The starting design was a 118-residue nanobody (VHH) directed against hydroxymyristoyl-ACP dehydratase from Streptomyces.

Target sequence: MTALDKILHLTPGKRAVAVRNVTGTLPVFDSHFPRFPVLPGVLILDDIVRTARLAAPDAPSGTVWALADVRRVRYRHFAEPGDQLEITVDVTEATETSVTARAAVSVAGRDITTVRQLRLEPAGGGREAS

Starting nanobody: EVQLVESGGGLVQPGGSLTLSCAASGFTDDIIIMAWYRQAPGKKRELVAGVTNDGGTRYMDSVKGRFTISRDNAKNSVYLQMNSLRAEDTAVYYCAAIRADPRLQWYWGQGTLVTVSS

All structures and binding outcomes described here were predicted computationally, not measured experimentally. Residues are numbered sequentially along each chain, not by an antibody scheme.

CDR2 lay along a target strand, where binder T52, N53 and D54 hydrogen-bonded to the backbone around target V73 and Y75. D54 also formed salt bridges with target R74 and R76, as binder R58 did with target E80. In CDR1, I32 and I33 together covered target V73, Y75 and F78. CDR3 met target L39, V42, L45 and L67, while framework residues L47 and W108 rested on target L39 and F36, respectively.

## Candidate 1

G50L with L104F gave a much poorer predicted binder than the starting design, which remained the parent (the best design so far). Binder G50 had grazed target F78, and L104 had rested against target L45. The mutant could not be placed reliably on the target; both mutations added bulk, so crowding was a possible cause.

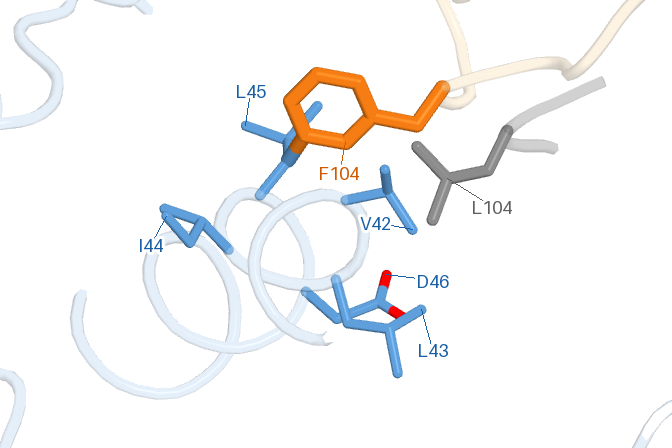
L104F beside target V42, L45 and D46, with the old side chain in gray, the new one in orange and target residues in blue. Dashes in these pictures mark polar contacts in a single prediction; the text counts only contacts that most of the models share.

## Candidate 2

I33F and G56S were predicted to diminish binding sharply. Binder I33 had sat against target Y75 and F78, with G56 just reaching target R76 and F78. No dependable binding pose emerged to show which mutation mattered.

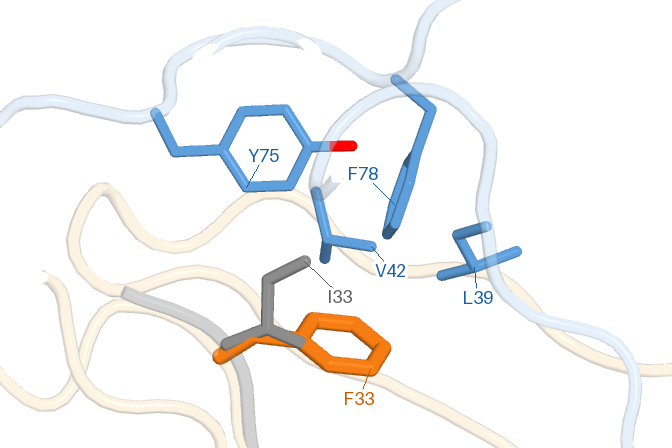
I33F with target L39, V42, Y75 and F78.

## Candidate 3

The CDR3 mutations D101G and L104Y were expected to enhance affinity, and both entered the parent. Binder Y104 contacted target V42, L43, L45 and D46 and hydrogen-bonded to the V42 and L45 backbone. G101 brushed target L45, L67 and V70, whereas aspartate had made no stable contact, and binder W106 lost target L39. The gain may have reflected the tyrosine contacts or the removal of charge beside a hydrophobic patch.

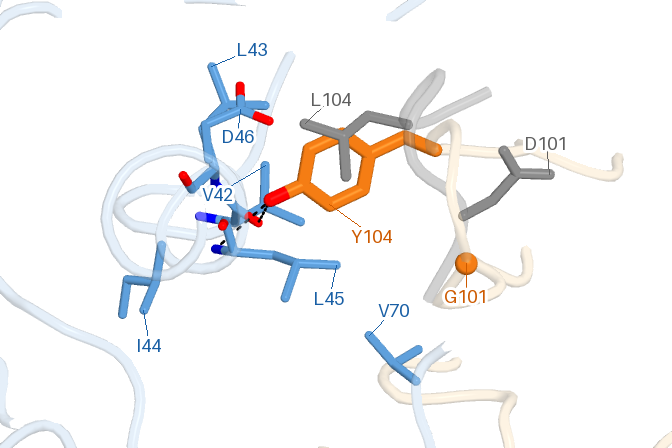
L104Y and D101G with target V42 to D46 and V70.

## Candidate 4

On its own, N53Q was expected to reduce affinity. Glutamine kept the hydrogen bonds to the backbone of target V73 and Y75, and added contact with target R74 and a main-chain bond to Y75. These contacts did not explain the decline, although the longer side chain may have fitted less comfortably.

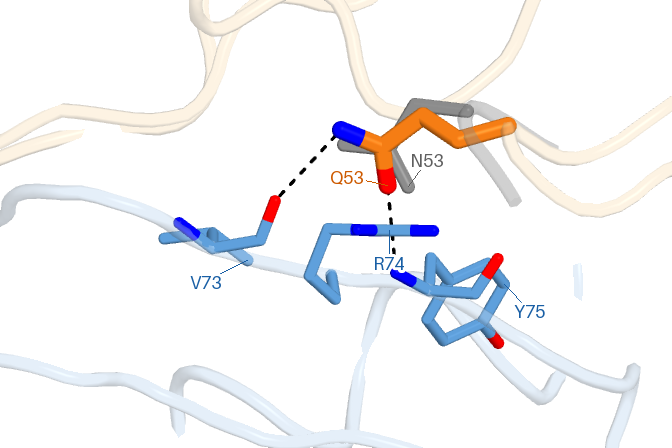
N53Q beside target V73, R74 and Y75.

## Candidate 5

D54E and A100I were predicted to boost binding and were carried forward together. Binder E54 kept the salt bridge to target R74 and lost that to R76, but lay along target R74 to R76 with a main-chain bond to Y75. Binder I100 reached target L45 in addition to V73. Either longer side chain might have helped by covering more surface.

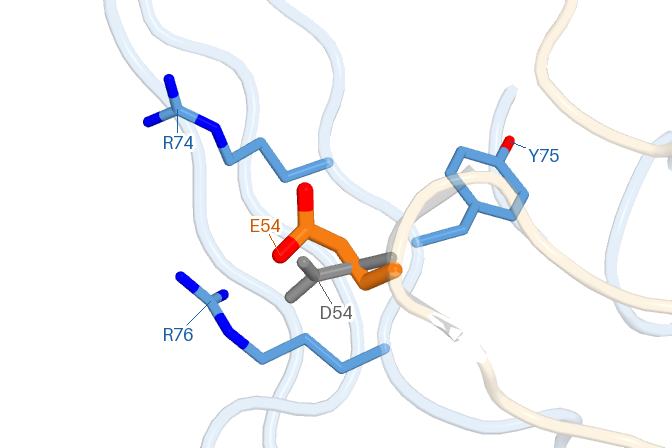
D54E beside target R74, Y75 and R76.

## Candidate 6

I100A with Y104Q left predicted binding about unchanged, and the parent was retained. Both binder positions lost target L45, though Q104 still bonded to the backbone of target V42. The nanobody shifted, and its Y37 gained packing and a hydrogen bond with target P37, perhaps offsetting the losses.

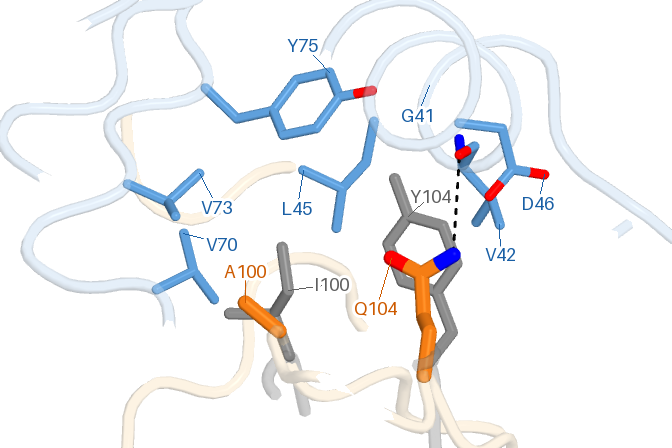
Y104Q and I100A with target V42, L45, V70 and V73.

## Candidate 7

Pairing G56S with Y104Q produced a poorer predicted binder. Binder Q104 only skimmed target V42 and L45. S56 bonded to the backbone of target R76 in place of glycine's main-chain bond, and binder E54 lost its main-chain bond to target Y75. Looser contact in either loop could have been responsible.

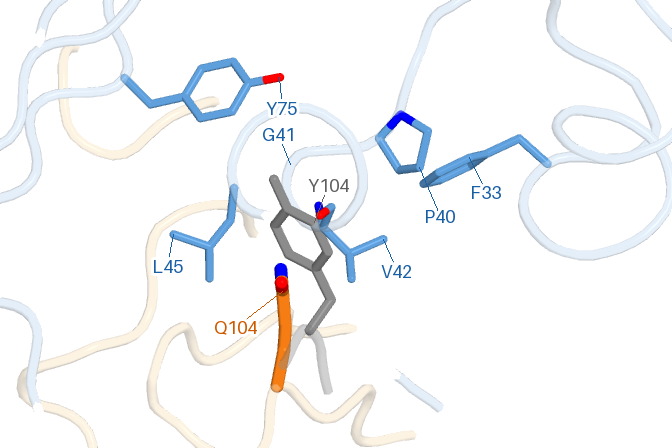
Y104Q with target P40, G41, V42 and L45.

## Candidate 8

I32Y and G56Q were expected to reduce affinity greatly. Binder Y32 met target V73 and Y75, as isoleucine had. Q56 lay against target R76, H77 and F78, but the main-chain bonds from binder positions 56 and 54 to target R76 and Y75 disappeared. This suggested disturbed backbone pairing, without excluding a cost from the tyrosine.

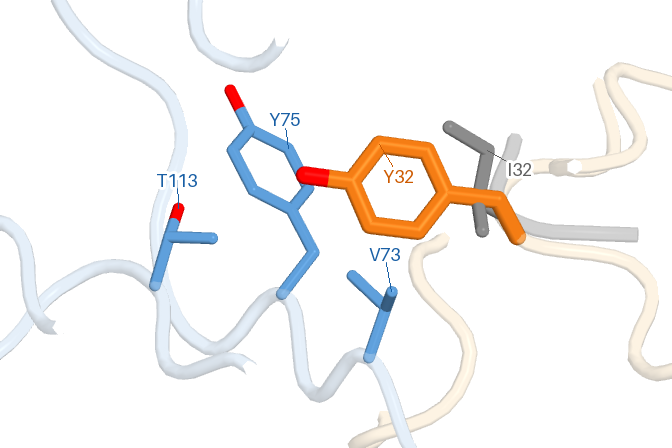
I32Y with target V73, Y75 and T113.

## Candidate 9

The candidate carrying N53D and E54D was a far poorer predicted binder. Binder D53 kept the bond to the backbone of target Y75 but lost that to V73, plausibly because aspartate lacks asparagine's amide donor. D54 retreated from target R74 and Y75 and engaged only R76, where it formed a salt bridge.

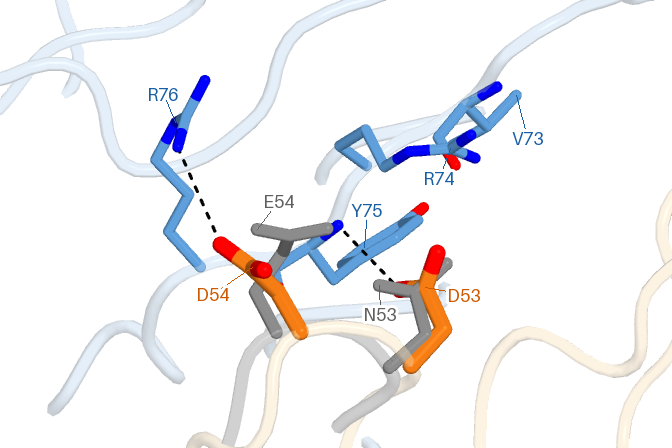
E54D and N53D beside target V73 to R76.

## Candidate 10

Together, E54W and G56E were predicted to diminish binding severely. In the parent, these positions had paired with the backbone of target Y75 and R76. The mutant had no reliable placement, so disruption by the larger side chains remained a conjecture.

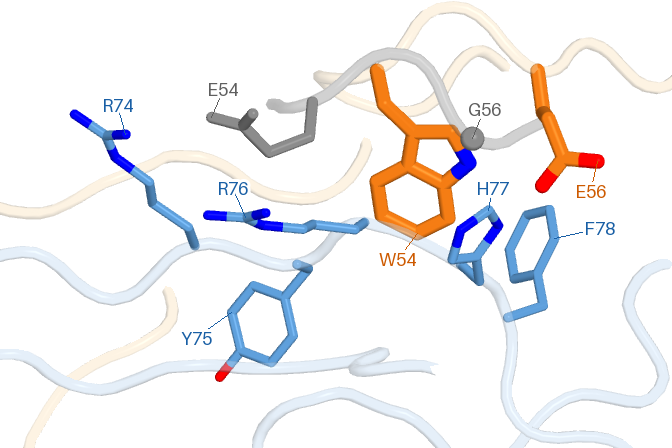
E54W and G56E with target R74 to F78.

## Candidate 11

Y104Q and Q105E had little effect on expected affinity and were not adopted. Like tyrosine, binder Q104 bonded to the backbone of target V42 and contacted V42 and L45, suggesting that an aromatic ring was dispensable. Neither residue at binder position 105 engaged the target consistently.

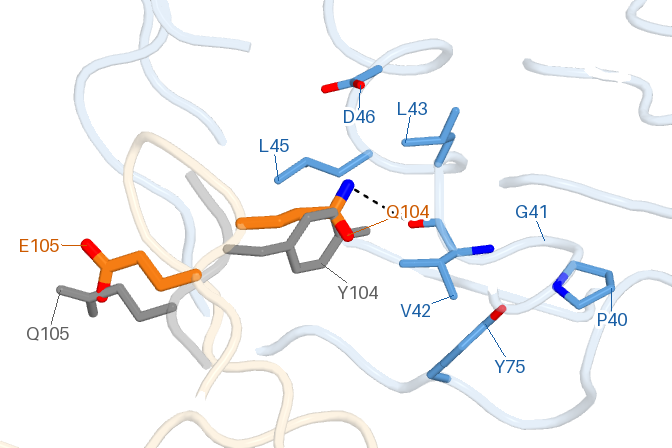
Y104Q and Q105E with target V42, L43, L45 and D46.

## Candidate 12

The single mutation G50F yielded a poorer predicted binder. Phenylalanine pressed against target F36 and F78, where glycine had scarcely reached F78. The added contact may have come at the cost of space needed to seat the target loops.

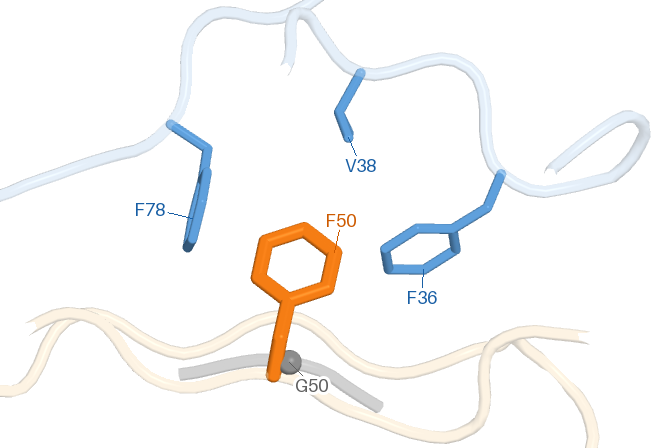
G50F with target F36, V38 and F78.

## Candidate 13

With T57M and W106F, predicted binding stayed roughly level, and the parent stood. Binder position 57 remained at the fringe of target F78, while position 106 exchanged target F33 for V38. One hydrophobic contact apparently substituted for another.

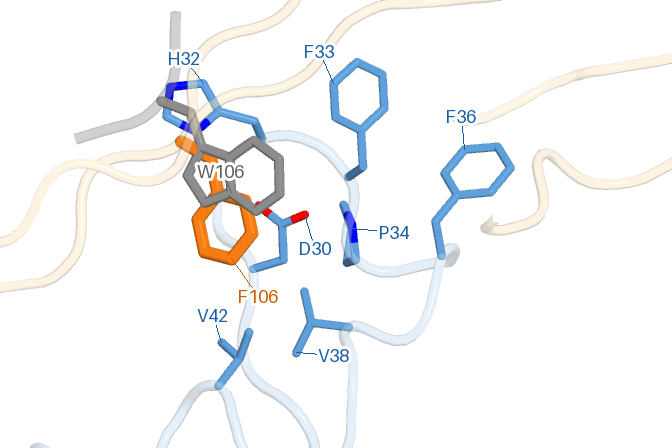
W106F with target F33, F36, V38 and V42.

## Candidate 14

I33N and R58L were expected to reduce affinity substantially. Binder N33 lost target F78 and only grazed Y75, while L58 kept target F78 but lost P37. A polar side chain beside the aromatic patch was a plausible liability, but its effect could not be separated from removal of the arginine.

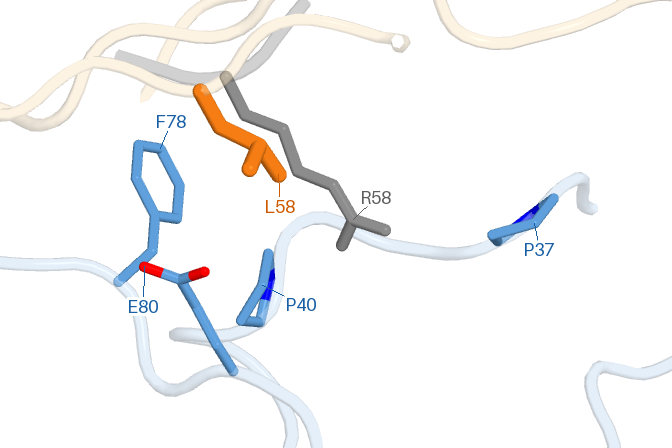
R58L with target P37, P40, F78 and E80.

## Candidate 15

G50L alone was predicted to diminish binding. Leucine made fuller contact with target F78 than glycine had, yet was unfavorable, as phenylalanine had been. Both results suggested that binder position 50 had little room for bulk.

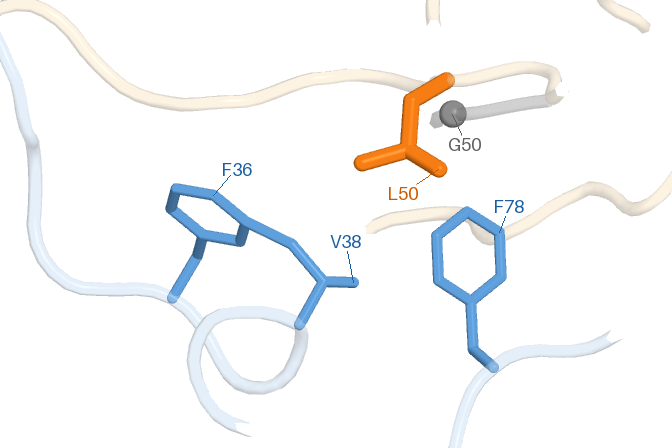
G50L with target F36, V38 and F78.

## Candidate 16

Combining N53M and Y104L made a poorer predicted binder. Binder M53 touched target Y75 but lost the hydrogen bonds to the V73 and Y75 backbone, and binder I32 lost target V73. L104 contacted target V42 and L45 without tyrosine's hydrogen bond. Binder I33 gained target L39, and binder Y37 and T52 bonded to the backbone of target P37 and R76, respectively, apparently without making up the deficit.

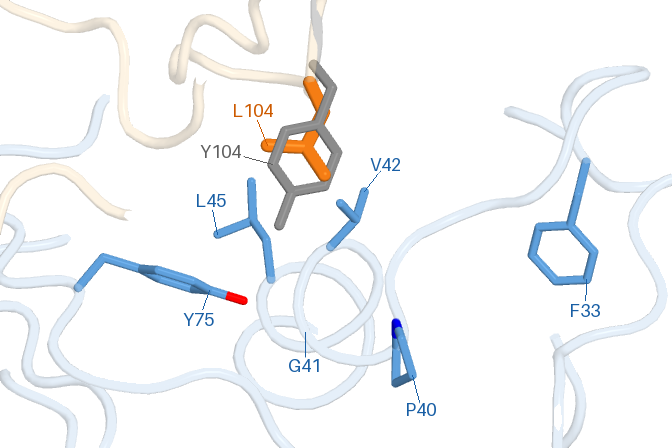
Y104L with target P40, G41, V42 and L45.

## Candidate 17

By itself, Y104L was expected to enhance affinity, and this candidate became the parent. Leucine gave up the bond to target V42 but stayed against V42 and L45. Binder I33 gained target L39, R58 gained target P40, and Y37 bonded to the backbone of target P37, suggesting that the smaller residue let the nanobody settle more favorably.

This comparison identified N53M as the liability in candidate 16. It also implied that the gain in candidate 3 came from D101G, or that the preference at position 104 depended on the later mutations.

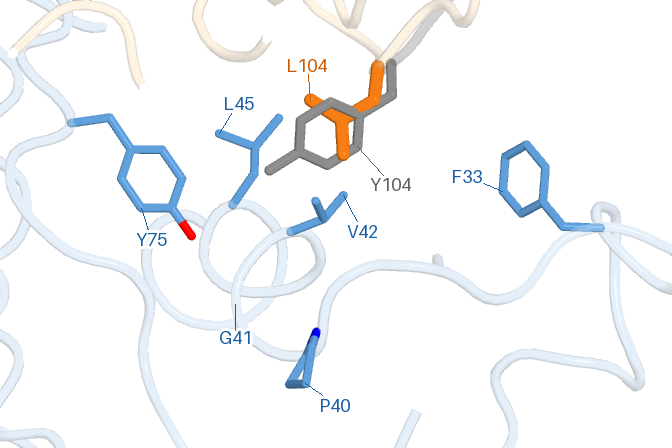
Y104L with target F33, V42, L45 and Y75.

## Candidate 18

N53F with P102A was predicted to diminish binding markedly. Binder F53 lay against target R74 and lost the bonds to the V73 and Y75 backbone, whereas A102 preserved proline's contact with target A68. Binder E54 gained a salt bridge to target R74, but binder I33 and L104 lost target Y75 and L45, respectively. The contacts pointed toward position 53, although neither mutation was tested alone.

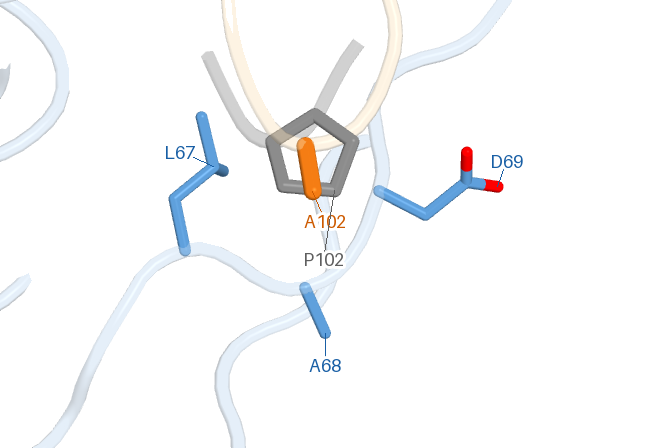
P102A beside target L67, A68 and D69.

## The resulting design

Candidate 17 was the best overall and a far better predicted binder than the starting design, with a confidently modelled interface. It carried D54E, A100I and D101G, with position 104 returned to leucine.

Final sequence: EVQLVESGGGLVQPGGSLTLSCAASGFTDDIIIMAWYRQAPGKKRELVAGVTNEGGTRYMDSVKGRFTISRDNAKNSVYLQMNSLRAEDTAVYYCAAIRIGPRLQWYWGQGTLVTVSS

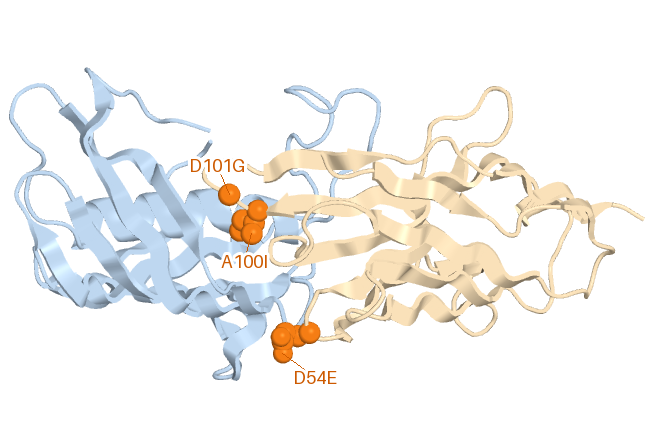
The final complex, with the target in pale blue, the binder in pale orange and side chains that differ from the start as orange spheres.

The predictions favored a binder whose CDR2 followed the target backbone from V73 to R76. This involved hydrogen bonds from T52 and the short amide of N53, and main-chain pairing at E54 and G56. Beside these, aliphatic I32 and I33 covered target L39, V73, Y75 and F78, and R58 formed a salt bridge with target E80. In CDR3, the favored combination placed aliphatic I100 and L104 over target V42, L45, V70 and V73, with glycine at position 101. Aromatic binder residues Y37, W106 and W108 lined the target loop from F36 to V38.

The predictions disfavored bulk at binder position 50 and every tested replacement of N53. Candidates altering binder I32, I33, G56 or R58 also fared worse, although always with a second mutation present. Added contact alone did not reliably improve predicted binding; the favored designs combined compact hydrophobic packing with intact hydrogen bonding along the target strand.